A nanobody against the UPF0235 protein DCP13_02070

An exposed set of β-strands poses a mixed chemical problem. On the UPF0235 protein DCP13_02070 from Candidatus Azambacteria, the site considered here combines isoleucine and methionine side chains with glycines, amides and flexible positive charges. A binder must displace water from the nonpolar parts while leaving the polar groups either solvated or suitably paired.

The target sequence is: MIIIVNLHPGAKTEEIIHQGGHMLKIKVKAPAKRGLANKALMKLLARHFNIDAALIKIKQGRNRRNKILEIPDNHGAEFAG

The starting binder, a nanobody of 119 residues, is: QLQLVESGGGLVQPGGSLRLSCEASGFTVSTYNNGWYRQAPGKQRELVAFIFSDGDTYYADSVKGRFTISRDNAKNTVYLQMNSLRPEDTAIYYCAAFRGTGGKVYHYWGKGTPVTVSS

Computed backbone of the complex, before any changes:
């Protein structure tokens, strides 16, 4: 399934804020350089969805704050409400 | 009151084109992230096209190259231009708007506009 991520690197805290429509606003402490923020993002999402980080694919926006990711289809219920 | 209203759906032959419109009232659509979703009978609602508040776009692989999402800020309207339509594009199409600010989440959905592609 497709998820939409608005990533905020260099934050004071880690946060996942559901925005509806499978969209997440995500704060990570890691800086926006040398892939560090993306690595922190993958770890955070892997924990949040309880999946192997290798199953999370960046479809679009690897070097941008707005990202489109693909995860296994059996997690749609986590976005209900 | 805040709402989204879709229009432009209908019956069209394969290979044809339609333009869907989604007019927002009560809020400025360009300050939101906007999406078109579709739901065919017996299937889950799926993301078709998305436009971020900063103008970035995304398209589902099944529609890439055929569909184009856009905004007209003067008309407070989001469009979906659908070209080279196929029977598998048959669905109810929903417009949605999303915004998160200050820990609050705002989301609005339209009622849907049906699209039928058949010979």
């Amino acid at each position: 399934m497709i998820i939409i991520v608005n990533l905020h690197p260099g934050a004071k805290t880690e946060e996942i804020i559901h925005q509806g429509g499978h969209m997440l606003k995500i704060k990570v402490k890691a800086p926006a350089k040398r892939g560090l923020a993306n690595k922190a993002l993958m770890k955070l999402l892997a924990r949040h969805f309880n999946i192997d980080a290798a199953l999370i694919k960046i479809k679009q926006g690897r070097n941008r704050r707005n990202k489109i990711l693909e995860i296994p289809d059996n997690h749609g219920a986590e976005f209900a409400g | 009151q805040l709402q989204l209203v879709e229009s432009g759906g209908g019956l069209v032959q394969p290979g044809g084109s339609l333009r869907l419109s989604c007019e927002a009232s009560g809020f400025t659509v360009s300050t939101y992230n906007n999406g078109w979703y579709r739901q065919a009978p017996g299937k889950q609602r799926e993301l078709v096209a998305f436009i971020f508040s900063d103008g970035d776009t995304y398209y589902a692989d099944s529609v890439k190259g055929r569909f184009t999402i856009s905004r007209d800020n003067a008309k407070n309207t989001v469009y979906l231009q659908m070209n080279s339509l196929r029977p598998e594009d048959t669905a109810i199409y929903y417009c949605a708007a999303f915004r998160g600010t200050g820990g609050k989440v705002y989301h609005y959905w339209g009622k849907g506009t049906p699209v039928t592609v058949s010979s």

No affinity measurement or experimental structure supports this account; the structures and outcomes are all predictions. Residues are numbered sequentially along each chain, not by an antibody scheme.

In the starting model, the binder's second complementarity-determining region (CDR2) sets F50, F52 and Y58 against a patch that includes target I2, I4 and I68. Binder D56 and D61 form salt bridges with target R64 and K59, respectively, while F98 and V105 of CDR3 lie along target Q19 to G21. Each step makes one mutation in the template, meaning the best design so far, and is judged against it.

1. Predicted binding after V105->T is on par with that of the template. This CDR3 valine rests against target Q19, and threonine, similar in shape but with a hydroxyl in place of a methyl, does the same. The contact appears indifferent to the added polarity, and the template keeps valine.

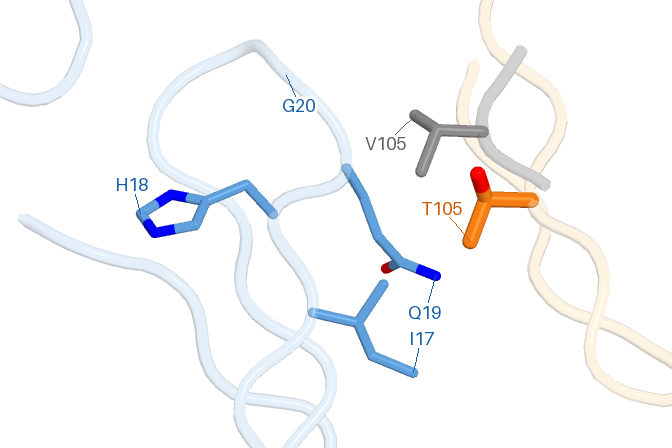
V105->T is shown beside target I17, H18, Q19 and G20, with the old side chain in gray, the new one in orange and the target's residues in blue. Each close-up shows one of several predicted models, with close polar atoms joined by dashes; a bond that most other predictions lack is treated as absent in the text.

2. The mutation F50->W modifies CDR2, and predicted affinity falls. The phenylalanine lies against target I4, whereas the tryptophan variant cannot be placed on the target with confidence. The larger indole may not fit the available space, although no reliable contacts exist to confirm this. F50 stays.

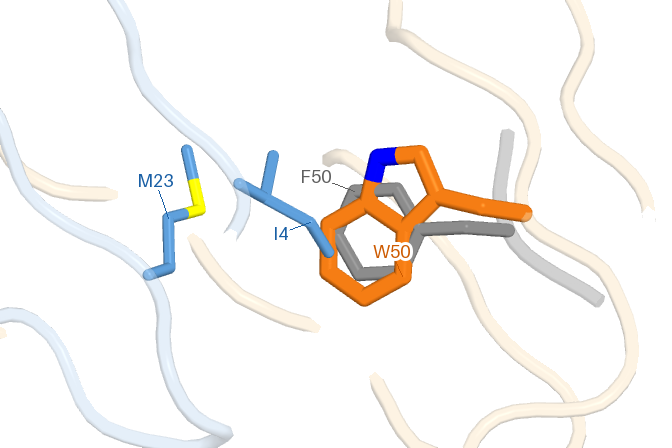
F50->W is shown with target I4 and M23.

3. The modelled interaction of the F52->L variant loses strength against the template. In CDR2, F52 spans target I4, N66 and I68; with leucine, no dependable binding geometry emerges. Since leucine is also nonpolar, the loss suggests that the ring's reach or flat face matters. The mutation is dropped.

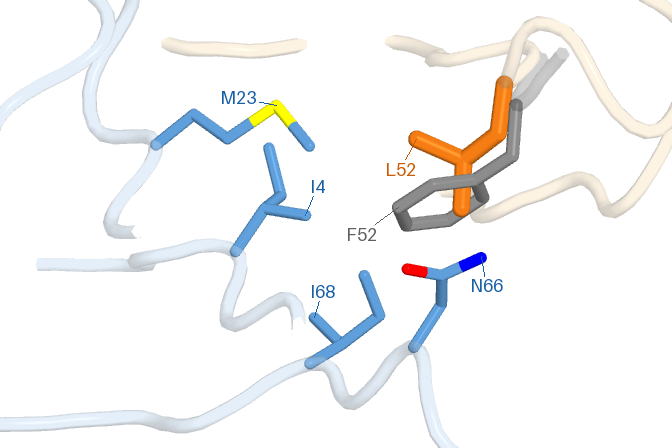
F52->L is shown among target I4, M23, N66 and I68.

4. F52->Q, at the same position, is predicted to disfavor binding. An amide could in principle pair with target N66, but the variant's placement is uncertain. Glutamine is probably a poor substitute for the ring as a cover for target I4 and I68. The template is unchanged.

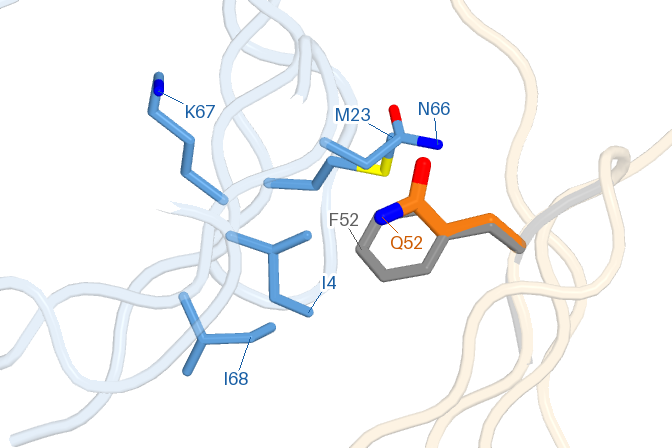
F52->Q, laid onto the earlier design's pose, is shown with target I4, M23, N66, K67 and I68.

5. Computed binding after D56->E is better than that of the template. The CDR2 aspartate forms a salt bridge with target R64; glutamate preserves it and also lies against the arginine. The extra methylene plausibly allows closer packing without sacrificing the charge pair. The E56 variant becomes the template.

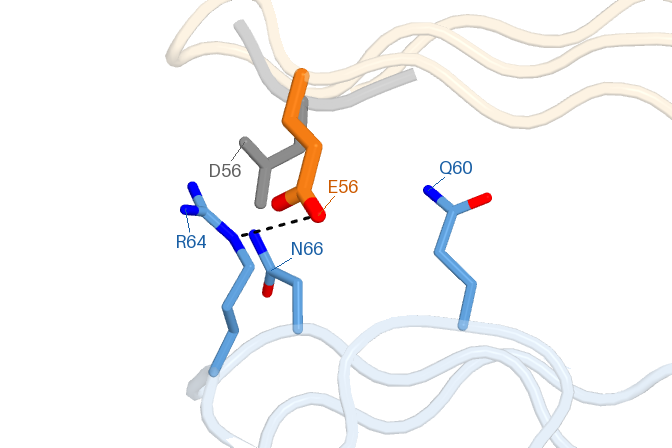
D56->E is shown near target Q60, R64 and N66.

6. With F52->Y the binder gains a hydroxyl, and its predicted affinity falls sharply. The ring's fit against target I4, N66 and I68 gives way to a complex with no well-defined arrangement. Aromatic character alone seems insufficient: the hydroxyl may crowd the site or lose its water without finding a partner. F52 is retained.

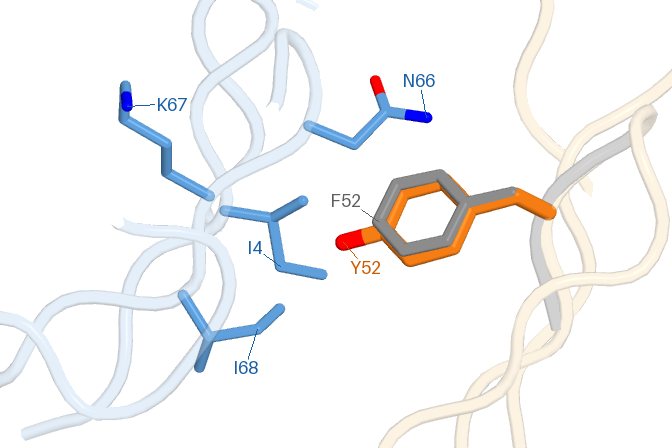
F52->Y, superimposed on the earlier design's pose, is shown with target I4, N66, K67 and I68.

7. The interaction of the V105->G variant keeps about the predicted strength of the template. Valine's packing against target Q19 is replaced by a hydrogen bond between the backbones of the glycine and target H18. Binder F98 also loses a contact it makes with target M23 in the current template. Gains and losses may offset each other, and the mutation is not adopted.

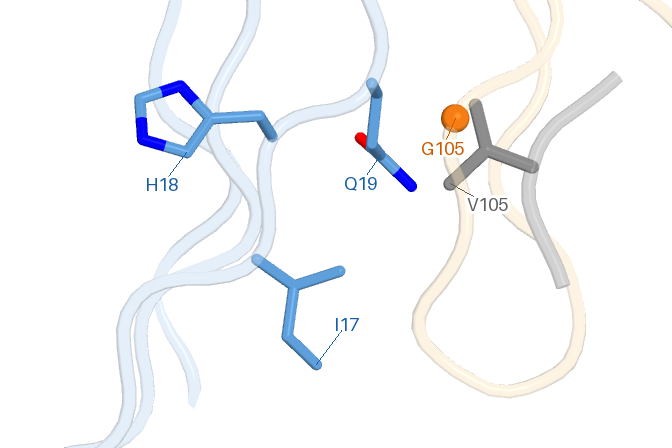
V105->G is shown alongside target I17, H18 and Q19.

8. F98->L within CDR3 favors binding in the prediction. Phenylalanine touches target G20, G21 and M23, while leucine keeps only G20 and M23, so the contacts alone do not explain the gain. A smaller, more flexible side chain may settle more easily against this stretch of backbone. L98 joins E56 in the template.

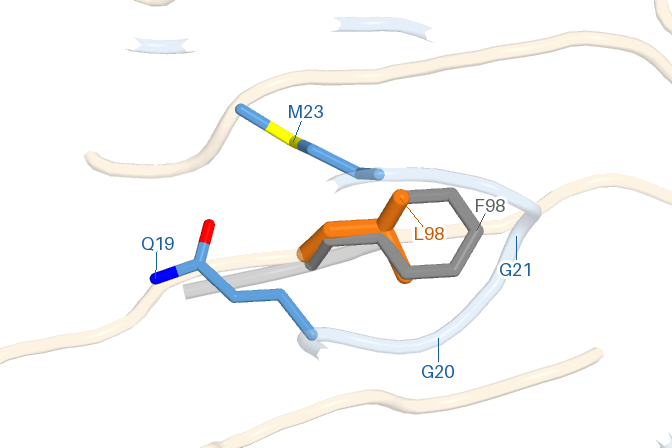
F98->L is shown against target Q19, G20, G21 and M23.

9. Predicted binding after F52->L, now made alongside E56 and L98, is far worse than that of the template. Once again, removing the ring from target I4, N66 and I68 leaves no trustworthy model of the complex. The improvements elsewhere apparently cannot compensate, and phenylalanine remains.

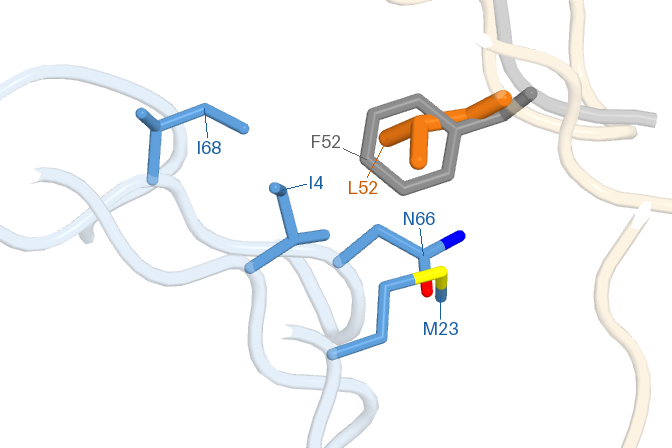
F52->L is shown with target I4, M23, N66 and I68.

10. Y58->L alters another CDR2 aromatic, and computed affinity falls. Tyrosine contacts target I2, Q60 and I68; leucine meets N66 and I68, and the binder shifts. Binder F50 and F52 gain target M23, and E56 hydrogen-bonds to target N66. However, binder F52 leaves I68, L98 leaves M23, and the T57 backbone loses its hydrogen bond to target Q60. The new contacts seem not to repay these losses, so Y58 is kept.

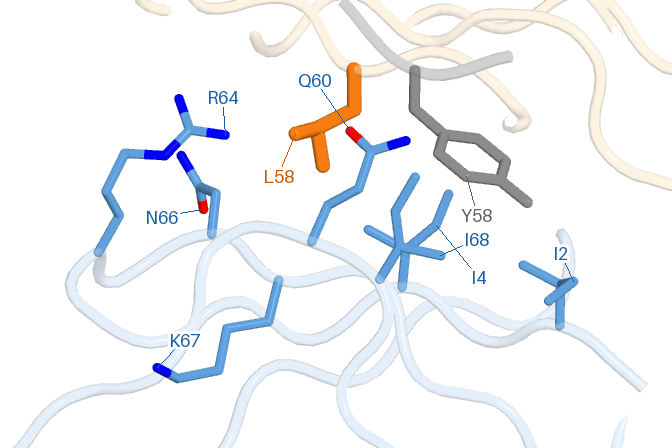
Y58->L is shown with target residues including I2, Q60, N66 and I68.

11. The V105->R variant roughly matches the template in modelled interaction strength. Arginine maintains valine's contact with target Q19 and adds a hydrogen bond to the backbone of target H18. The cost of desolvating and ordering a long side chain may cancel the benefit. The template retains V105.

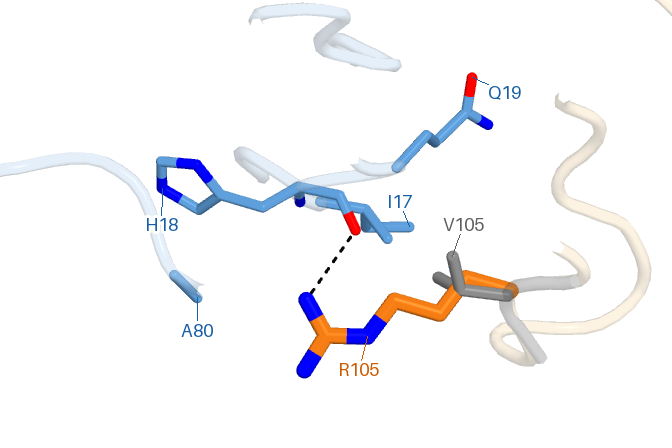
V105->R is shown near target I17, H18, Q19 and A80.

12. Y58->I within CDR2 is predicted to disfavor binding strongly. Isoleucine keeps target I68 but exchanges I2 and Q60 for N66 and K67, and the binder moves. Binder F50, F52 and E56 change contacts as in step 10, the T57 bond to target Q60 breaks, and so does the salt bridge from binder D61 to target K59. A short, branched side chain probably cannot span the surface that tyrosine covers. The mutation is discarded.

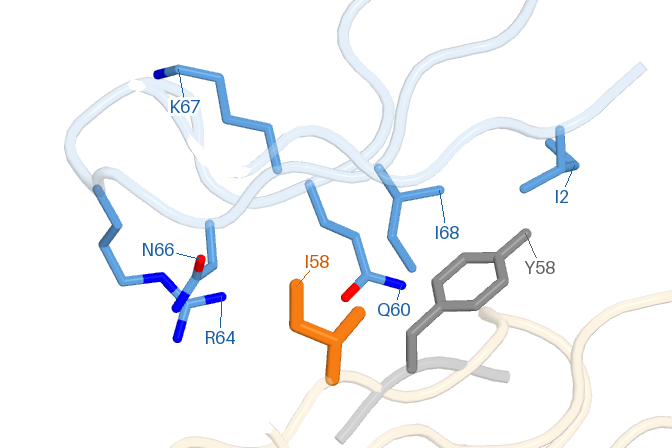
Y58->I is shown among target I2, Q60, R64, N66, K67 and I68.

13. Binding after L98->V is expected to be worse than that of the template. In CDR3, leucine reaches target G20 and M23, but valine touches only Q19. Taken with step 8, this suggests a best size for the position, with phenylalanine somewhat bulky and valine too short. L98 stays.

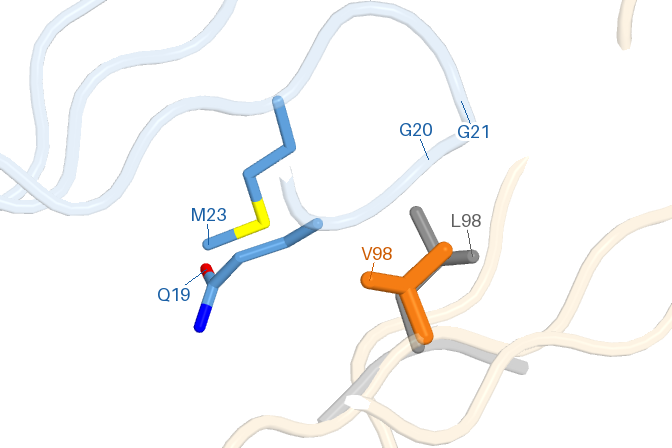
L98->V is shown beside target Q19, G20, G21 and M23.

14. Through Y58->N the binder exchanges a phenol for a small amide, and predicted affinity drops steeply. No convincing docked arrangement is found. Asparagine can form hydrogen bonds, but it presumably lacks the broad surface that tyrosine lays against target I2, Q60 and I68. The template stands.

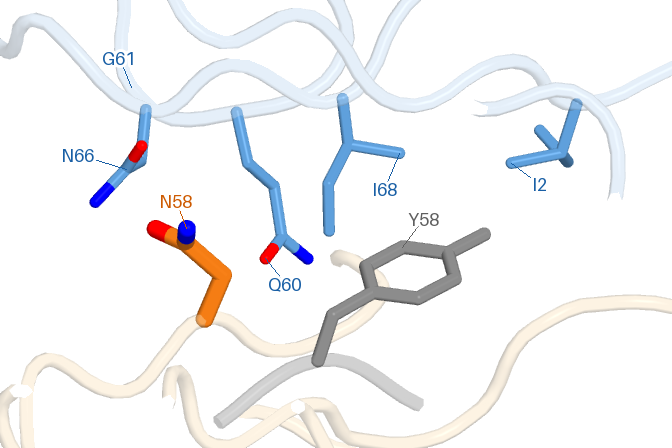
Y58->N is shown with target I2, Q60, G61, N66 and I68.

15. The computed interaction of the F52->R variant loses much strength against the template, and its geometry is unresolved. The mutation puts a positive charge where phenylalanine covers target I4 and I68, not far from target R64. Both charge burial and repulsion are plausible penalties. Arginine is not carried forward.

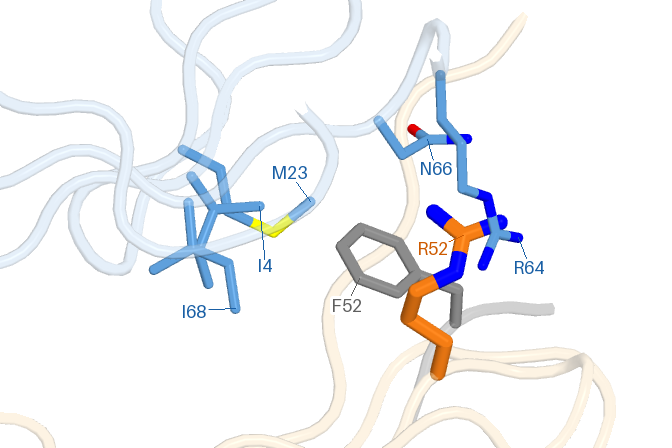
F52->R is shown among target I4, M23, R64, N66 and I68.

16. V105->E within CDR3 has an essentially neutral influence on predicted binding. Glutamate lies against target H18 as well as Q19, the residue that valine touches. Since opposite charges give similar results here, the position probably remains largely solvated. Valine stays in the template.

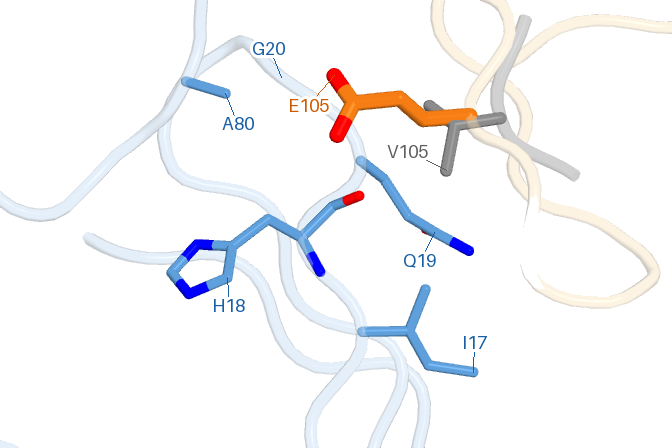
V105->E is shown near target I17, H18, Q19, G20 and A80.

17. Modelled binding after Y58->M is far worse than that of the template. Methionine keeps target Q60 and I68 and adds N66 and K67, but misses I2. The other gains and losses repeat those of step 10, including loss of the bond from the binder's T57 backbone to target Q60. A flexible chain, it seems, can touch many neighbors without supporting the interface as a rigid ring does. Y58 remains.

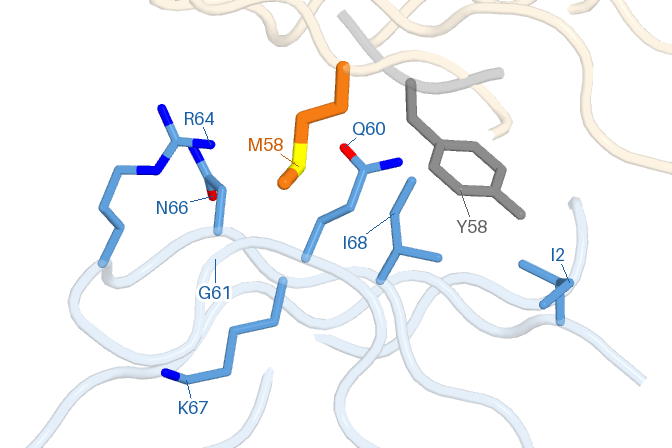
Y58->M is shown with target residues including I2, Q60, N66, K67 and I68.

18. D54->N removes a charge from CDR2, and predicted affinity rises. In the template, D54 forms a salt bridge with target R64; asparagine gives this up and only grazes target N66, while binder E56 gains a hydrogen bond to N66. One reading is that neighboring carboxylates compete for the same arginine, and that neutralizing one lets the other take a better position. N54 is carried forward.

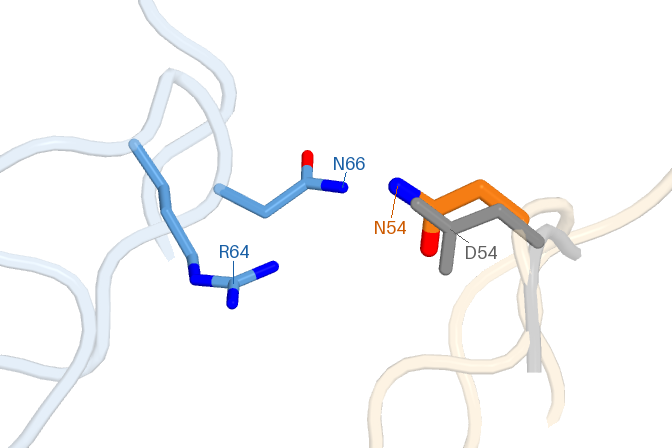
D54->N is shown beside target R64 and N66.

The best design overall carries D54->N/D56->E/F98->L and has this sequence: QLQLVESGGGLVQPGGSLRLSCEASGFTVSTYNNGWYRQAPGKQRELVAFIFSNGETYYADSVKGRFTISRDNAKNTVYLQMNSLRPEDTAIYYCAALRGTGGKVYHYWGKGTPVTVSS

Its predicted binding is far better than that of the starting nanobody, although the interface is modelled with only moderate confidence.

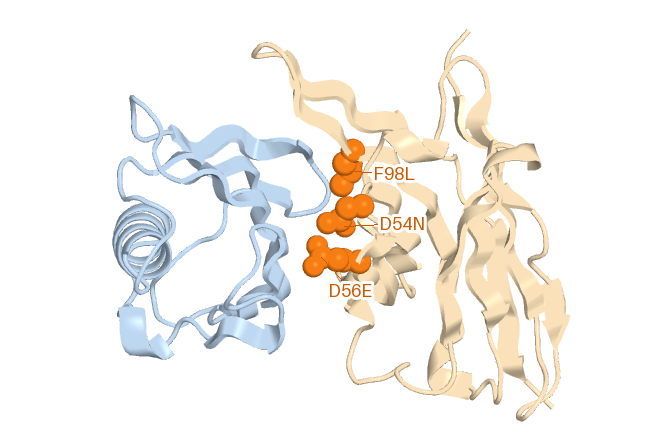
The whole final complex is shown with the target in pale blue, the binder in pale orange and the side chains that differ from the start as orange spheres.

Against this target, the predictions favor a closely fitted set of aromatic rings over the exposed isoleucines. Binder F52 covers target I4, N66 and I68, and leucine, glutamine, tyrosine and arginine all do worse there. Binder Y58 covers target I2, Q60 and I68 and appears to support the neighboring backbone hydrogen bond from T57; every replacement tried does worse, though none is aromatic. Binder F50, over target I4 and M23, is preferred to the larger tryptophan.

Around this core, the predictions favor side chains of matched length and charge. Glutamate at binder position 56 engages target R64 and N66, and works better beside a neutral amide at 54 than beside a second acid. Leucine at 98 suits target G20 and M23 better than phenylalanine or valine does. The binder's framework also takes part, with L47 on target I4, Y37 and W109 at target G21, and D61 paired with target K59, as does N33 of CDR1 on target M23, but these positions are untested. Binder position 105 accepts small, polar and charged residues with little predicted effect. The changes to avoid are those that enlarge, remove or add polarity to the CDR2 rings, or shorten residue 98 until it no longer reaches target G20 and M23.